# Mutating a minibinder against Curlin

The target is Curlin.

Target sequence: MPRNTIIASIAAALIATATLDAPAQAGGQVAIDIKPQNADQEKAMRAGLMIYGIVNQMQNGANIKQNGFGNMAGIGQNGSGNYGVVHQQGNGHSGTLQQNGNDNAYGVFQFGENTNTDVVQNGNGETGATVVIGW

Starting binder: DDDDDNYFTLSVRFSDDDDSFEVTLEVRADEEEDEPDFEEDLDESLFAVIKQFVELAGGEISDELIDEVVDVILMLIAFASELPMDFRPRR

Here is the predicted structure of the unmutated complex.
Amino acid sequence: MPRNTIIASIAAALIATATLDAPAQAGGQVAIDIKPQNADQEKAMRAGLMIYGIVNQMQNGANIKQNGFGNMAGIGQNGSGNYGVVHQQGNGHSGTLQQNGNDNAYGVFQFGENTNTDVVQNGNGETGATVVIGW
Amino acid sequence: DDDDDNYFTLSVRFSDDDDSFEVTLEVRADEEEDEPDFEEDLDESLFAVIKQFVELAGGEISDELIDEVVDVILMLIAFASELPMDFRPRR
Repeated sequence: MPRNTIIASIAAALIATATLDAPAQAGGQVAIDIKPQNADQEKAMRAGLMIYGIVNQMQNGANIKQNGFGNMAGIGQNGSGNYGVVHQQGNGHSGTLQQNGNDNAYGVFQFGENTNTDVVQNGNGETGATVVIGW
Repeated sequence: DDDDDNYFTLSVRFSDDDDSFEVTLEVRADEEEDEPDFEEDLDESLFAVIKQFVELAGGEISDELIDEVVDVILMLIAFASELPMDFRPRR
């Protein structure tokens, strides 16, 4: 049985430390965009999103789950067979997902405080996810 | 050539007022690598990268929250070993 073994690159962390000061800020977030690189990965990620939805008792189409206060979310779907999730955990999140086309799948996951992300998906049979952590 | 490698591209985007930057993190699923520790190594690597970016941006995020984020990322990308043959999303 093949297993996906995932290796993360460390080089990004070294570049980031060379370019940042840590002054007082009006809030911040780290957004991680996950993009499949081929059709097999798109199918696997779609399966992962669907299993995530089954575990969380979500339905076909658009699903919004909000735990906390002050969270705002929206999902627009133009086309058929689209699967969308916006899951907000924490407070003060604002997230939107717009899916244009057919048979697309996307998950937006927001954690922490005060995140803001807007995702637009244009295509057919495309899959992806955005994971944001904020403060 | 590398078209047979199974990998995902993760892009880390940091945005603050007038400053923004993007750092791309390639996540590879490669069956030819040593297998026993890669899942734990990826977990530790994602945790460290996220924590470092949060700290560099002056944020304070609990380790437990970062673990939750890492768990979601790993769940989303770890299901490539089997495609559901009878799985049909409802419309």

All structures and binding changes here are computed from predicted interfaces, not measured.

## 1. F38Q, E60D and A78Y

There is reason to expect that F38Q, E60D and A78Y together leave binding about where it was. Binder F38, in helix 1, gives up its packing against target T5, and the shorter acid at loop position 60 loses a glancing contact with target W135. Position 78 in helix 2 has no steady partner as either residue. New packing of binder S15 on target Q29 and binder A80 on target A44 may offset the losses. The starting design remains the incumbent.

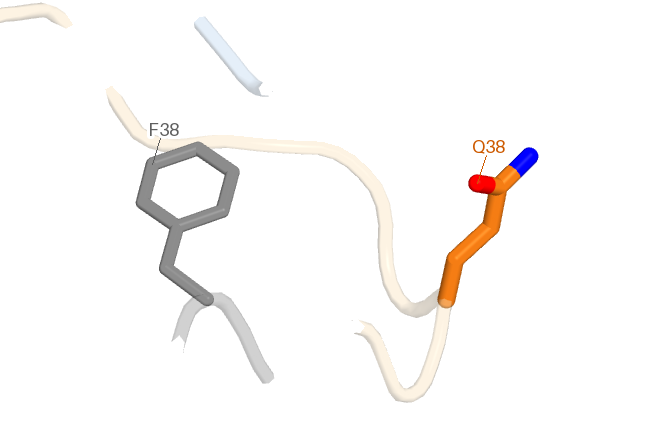
F38Q, with the old binder overlaid on the new pose, has the old side chain in gray and the new in orange; target residues, blue in close-ups, are too distant to appear. Each close-up shows one of several predicted models, with close polar atoms joined by dashes; the text follows the consensus of the predictions, so the two can differ.

## 2. S11V, V69A and A80M

The predicted binding outlook for S11V, V69A and A80M is positive. In binder strand 1, V11 keeps the backbone hydrogen bond to target D33 and adds packing against target K35; valine's branched side chain suits a strand. In helix 2, A69 lets go of target V131 but retains F111 and I133, while the long M80 reaches target P36, Q41 and M45, where alanine only grazed A44. The pose also shifts, and no single mutation can take the credit. All three carry forward.

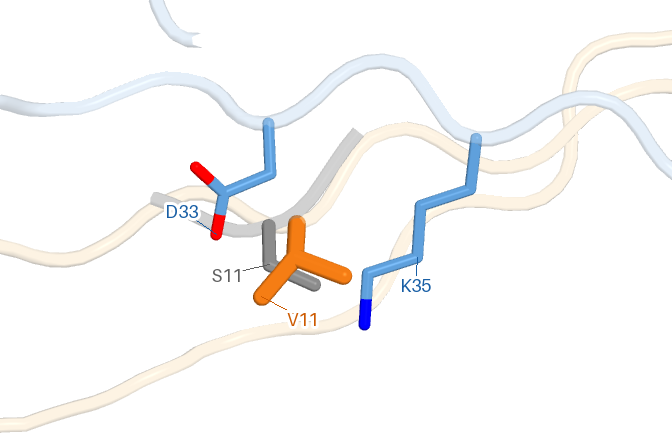
Binder S11V is shown with target D33 and K35.

## 3. S15K and A57G

With S15K and A57G in place, the binder is predicted to outperform the incumbent. Position 15 in strand 1 keeps its backbone pairing with target Q29. In helix 1, A57 rested against target P23 and W135, whereas glycine makes a backbone hydrogen bond to W135, and binder I61 regains its packing on that tryptophan. Removing the methyl group plausibly lets the backbone approach, although the two mutations are not separated. Both are kept.

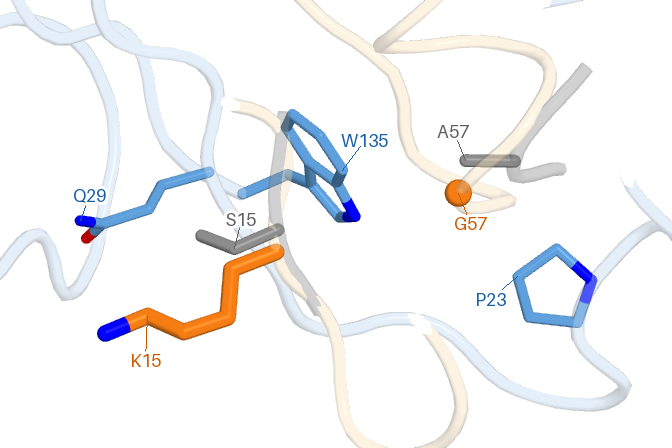
Binder A57G and S15K appear with target P23, Q29 and W135.

## 4. L10R, F53E and I61T

We can expect L10R, F53E and I61T to make binding much weaker. L10 in binder strand 1 lay against target I32 and I34, and arginine finds no steady partner. E53 in helix 1 keeps target V30 but loses T17, and loop residue T61 merely brushes target I133, where isoleucine covered both I133 and W135. The pose moves, and binder T9 loses its backbone pairing with target K35. Putting charged or polar groups on largely hydrophobic surfaces is the likely problem, though the blame cannot be divided. The incumbent stays.

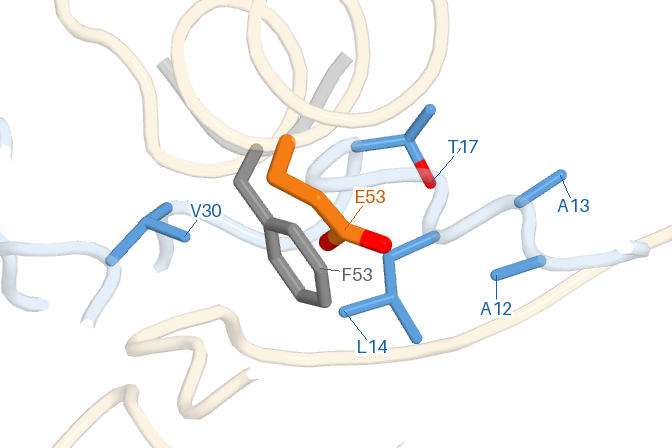
Binder F53E is drawn with target A12, A13, L14, T17 and V30.

## 5. R13K

For R13K, the modelled binding outlook is neutral. Lysine preserves this strand 1 position's backbone hydrogen bond to target A31 and its salt bridge to target D33, giving up only the packing on A31. Either long, positive side chain appears to serve. The incumbent keeps R13.

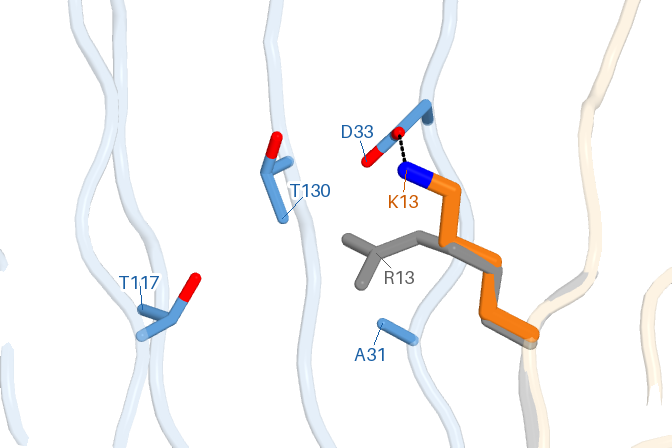
Binder R13K is shown alongside target A31, D33, T117 and T130.

## 6. G57F

Carrying G57F, the binder is predicted to fall far short of the incumbent. The new ring in helix 1 lies against target A22 and W135, but the backbone hydrogen bond to W135 disappears. Farther off, binder F21 loses target A16 and L20, and binder S45 loses target I10. Bulk here seems to disturb the fit well beyond its own site. G57 is retained.

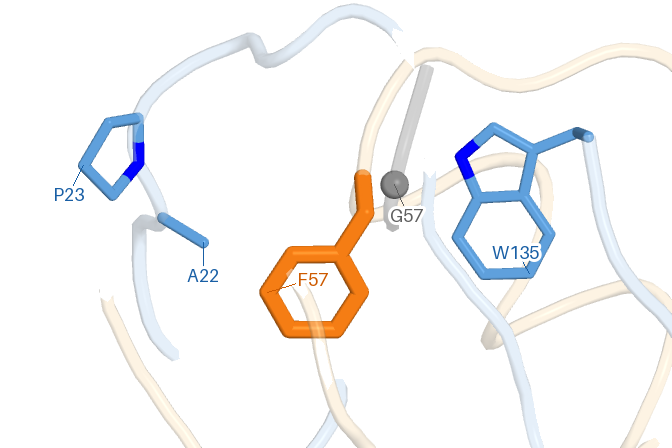
Binder G57F appears with target A22, P23 and W135.

## 7. D19K and L56Y

D19K and L56Y are expected to make binding neither stronger nor weaker. Binder loop residue D19 only skimmed target D21, and lysine forms no steady contact despite its complementary charge. In helix 1, Y56 trades leucine's packing on target L20 and A22 for a faint touch on P23, while binder F21 again loses target A16 and L20. Those contacts appear dispensable, so their loss alone is unlikely to explain G57F. Neither mutation is kept.

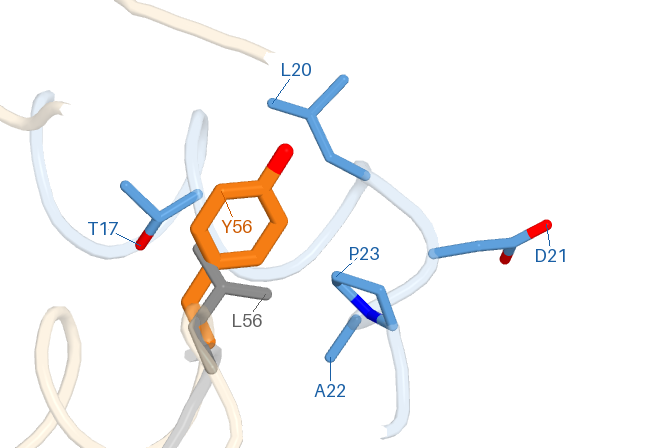
Binder L56Y is drawn with target T17, L20, D21, A22 and P23.

## 8. V27E

The computed outlook for binding with V27E is negative. V27, in binder strand 2, has no steady target contact in the incumbent, and glutamate only grazes target T5 and I6. The losses lie elsewhere: binder Q52, I61 and L65 come away from target L14, W135 and F111, respectively. Glutamate favors strands less than valine and might unsettle the fold, but the local contacts do not explain the result. V27 stays.

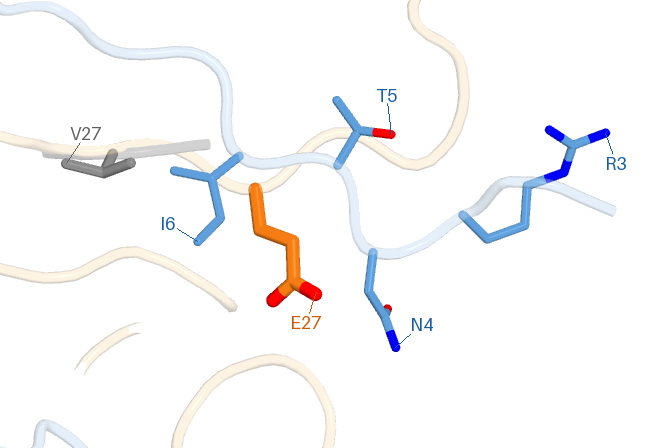
V27E, with the old binder overlaid on the new pose, is shown with target R3, N4, T5 and I6.

## 9. D5T, R13L and G59Y

With D5T, R13L and G59Y, the candidate is predicted to underperform the incumbent by a wide margin. Binder loop position 5 loses only marginal contacts with target N38 and Q41. L13 keeps the backbone pairing with target A31 but loses the packing there and the salt bridge to D33. Loop residue Y59 settles against target W135, while binder G57 loses its hydrogen bond to that residue. The missing charge and the crowded loop are both plausible causes. None of these carries forward.

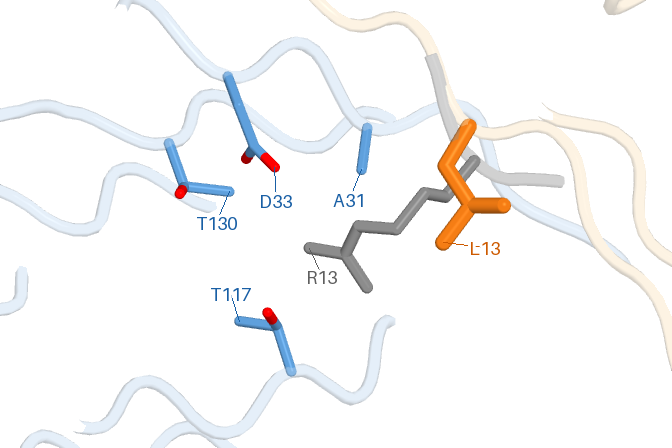
Binder R13L appears with target A31, D33, T117 and T130.

## 10. T9V, I61V and S81I

There is reason to expect stronger binding from T9V, I61V and S81I. In binder strand 1, V9 holds the backbone pairing with target K35 and exchanges a hydrogen bond to Q37 for packing on K35 and Q37. V61 still covers target I133 and W135, which the similarly sized but polar threonine did not in candidate 4. I81 in helix 2 just reaches target Q41, and binder D18 gains a hydrogen bond and packing with target Q25. The contributions are unresolved, and all three mutations enter the incumbent.

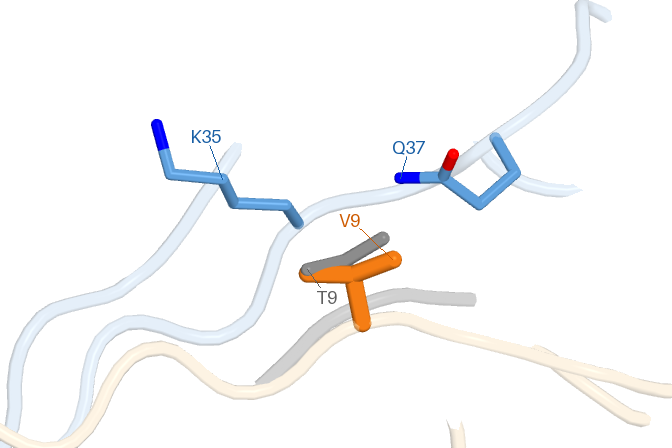
Binder T9V is shown with target K35 and Q37.

## 11. V11P, K15E and F38Q

The predicted binding outlook for V11P, K15E and F38Q is unfavorable. Proline has no amide hydrogen to donate, and binder position 11 loses its backbone bond to target D33. The pose shifts, and binder V9 also unpairs from target K35. E15 keeps its backbone bond to target Q29, while Q38 swaps packing on target I6 for slight contact with A8 and S9. Broken strand pairing is the likeliest cause, though proline is not tested alone. The incumbent is unchanged.

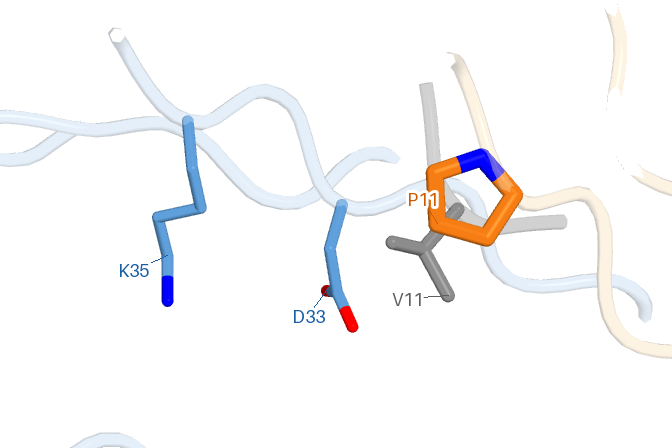
Binder V11P is drawn with target D33 and K35.

## 12. F8L

With F8L in place, the binder roughly matches the incumbent in predicted binding. By now this strand 1 position is peripheral: phenylalanine only brushes target K35, Q37 and Q41, and leucine does the same with I34 and Q41. Packing changes elsewhere run both ways, with binder V12 gaining target I32 and binder I73 losing target I34. F8 is retained.

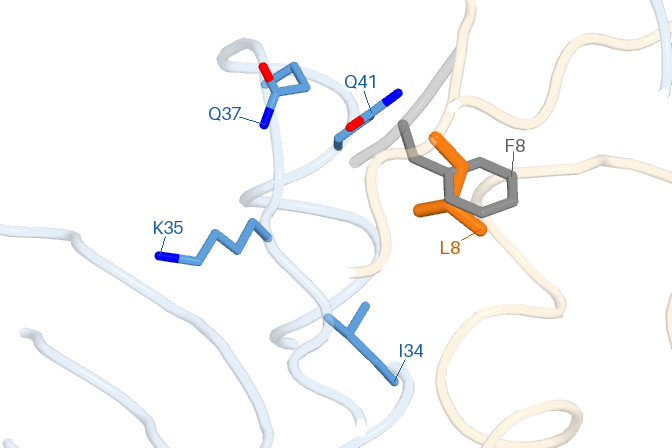
Binder F8L appears with target I34, K35, Q37 and Q41.

## 13. L65E

We can expect L65E to leave binding essentially unchanged. L65 in binder helix 2 leans on target F111; glutamate loses that contact and sits near the like-charged target E113. That looks unfavorable, and the contacts do not clearly explain the tolerance, although binder V49 does gain packing on target I10. The incumbent keeps leucine.

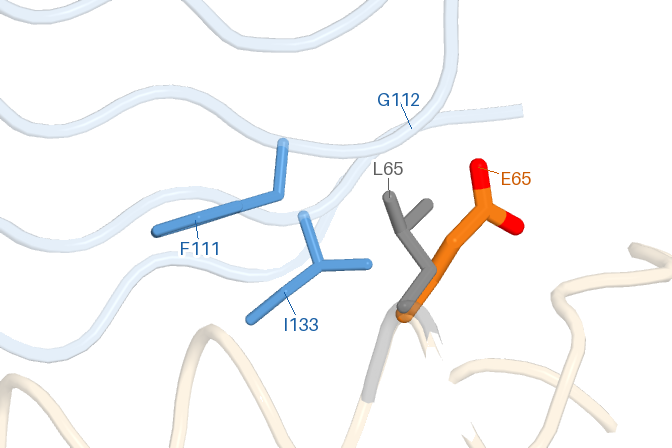
Binder L65E is shown with target F111, G112 and I133.

## 14. V23L, L65V and L76Q

For V23L, L65V and L76Q, the computed binding outlook is neutral. The longer L23 in binder strand 2 firms up a marginal contact with target A13, and V65 still meets target F111. In helix 2, Q76 keeps target I34, M45 and L49 but loses G48. Glutamine's methylene groups may stand in for much of the leucine. None of the three is adopted.

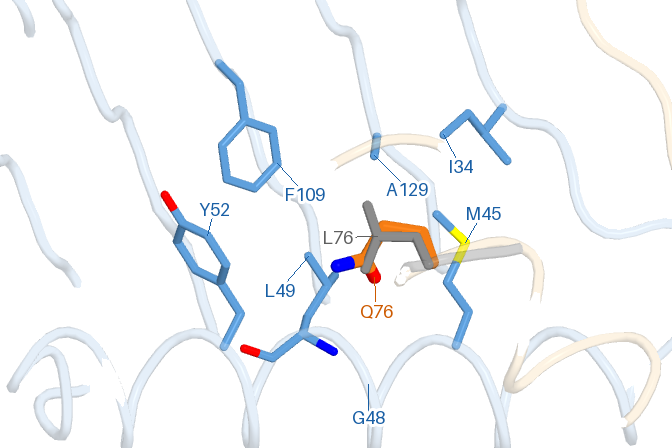
Binder L76Q is drawn with target I34, M45, G48, L49, Y52, F109 and A129.

## 15. G59F

With G59F, the binder is predicted to underperform the incumbent. Glycine in this loop scarcely meets target W135, whereas phenylalanine presses against both A26 and W135. In exchange, binder G57 loses its hydrogen bond to W135, and binder V61 and M80 lose target I133 and M45, respectively. The same hydrogen bond vanished with tyrosine here in candidate 9, suggesting that an aromatic ring displaces the neighboring backbone. G59 stays.

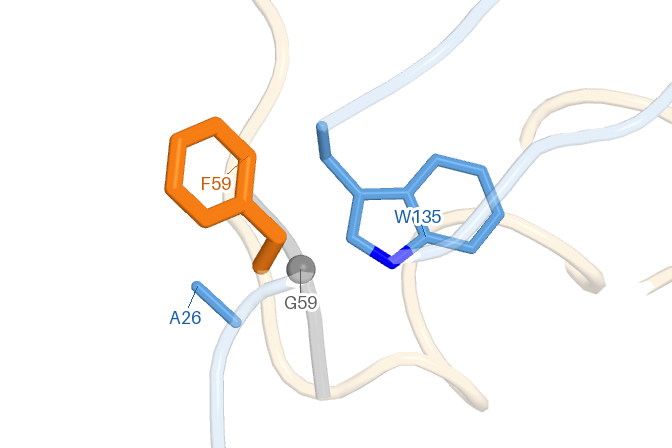
Binder G59F appears with target A26 and W135.

## 16. P84L

There is reason to expect that P84L strengthens binding. Neither residue at this helix 2 position makes steady contact with the target, so the effect is probably indirect. Earlier in the helix, binder L76 gains target Y52 and F109, and binder I77 gains target I34, although some packing on target I7, L14 and Q25 is lost. Replacing proline restores a backbone amide hydrogen and may let the helix seat better. The mutation is kept.

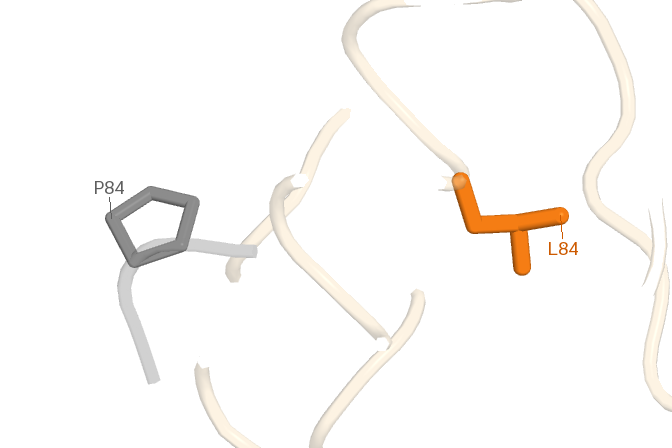
P84L is shown with the old binder overlaid on the new pose and no target residue near enough to draw.

## The resulting design

Candidate 16 is the best overall, with a confidently modelled interface and predicted binding far better than the starting design's. It carries T9V, S11V, S15K, A57G, I61V, V69A, A80M, S81I and P84L.

Final binder: DDDDDNYFVLVVRFKDDDDSFEVTLEVRADEEEDEPDFEEDLDESLFAVIKQFVELGGGEVSDELIDEAVDVILMLIAFMIELLMDFRPRR

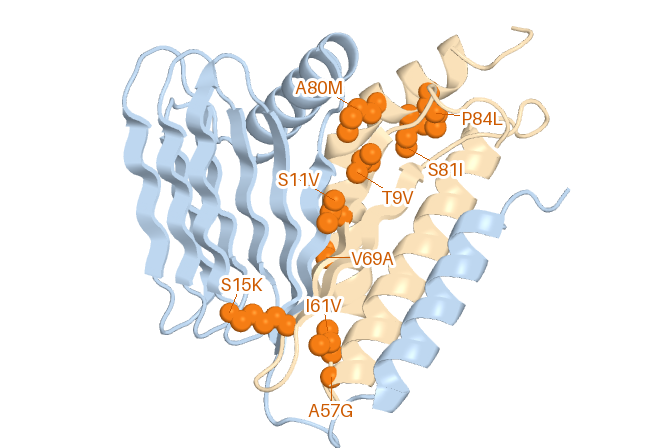
The final complex has the target in pale blue and the binder in pale orange, with side chains that differ from the start as orange spheres.

## What Curlin wants from a binder

The predictions favor an unbroken strand pairing, with binder positions 9, 11, 13 and 15 bonded through the backbone to target K35, D33, A31 and Q29. Valine suits binder positions 9 and 11, leucine at 10 covers target I32 and I34, and arginine or lysine at 13 complements target D33.

Around target I133 and W135, they favor a close approach, with glycine at binder positions 57 and 59 and a branched hydrophobic residue at 61. Binder I50, F53 and V54 supply further nonpolar packing from helix 1.

Helix 2 is favored as a largely hydrophobic face: binder A69, V72 and I73 meet the target's strands, while M75, L76, F79 and M80 cover the target helix from A44 to Y52. Position 84 does better with leucine than proline. Binder positions 8 and 65 are forgiving of the changes tried, and 76 accepts glutamine in combination.

The predictions argue against aromatic bulk at binder 57 or 59, even though it adds local packing, and against glutamate at 27. On the less direct evidence of combined mutations, they also disfavor proline in the pairing strand, removing the positive charge at 13, and charged or polar replacements at 10, 53 and 61.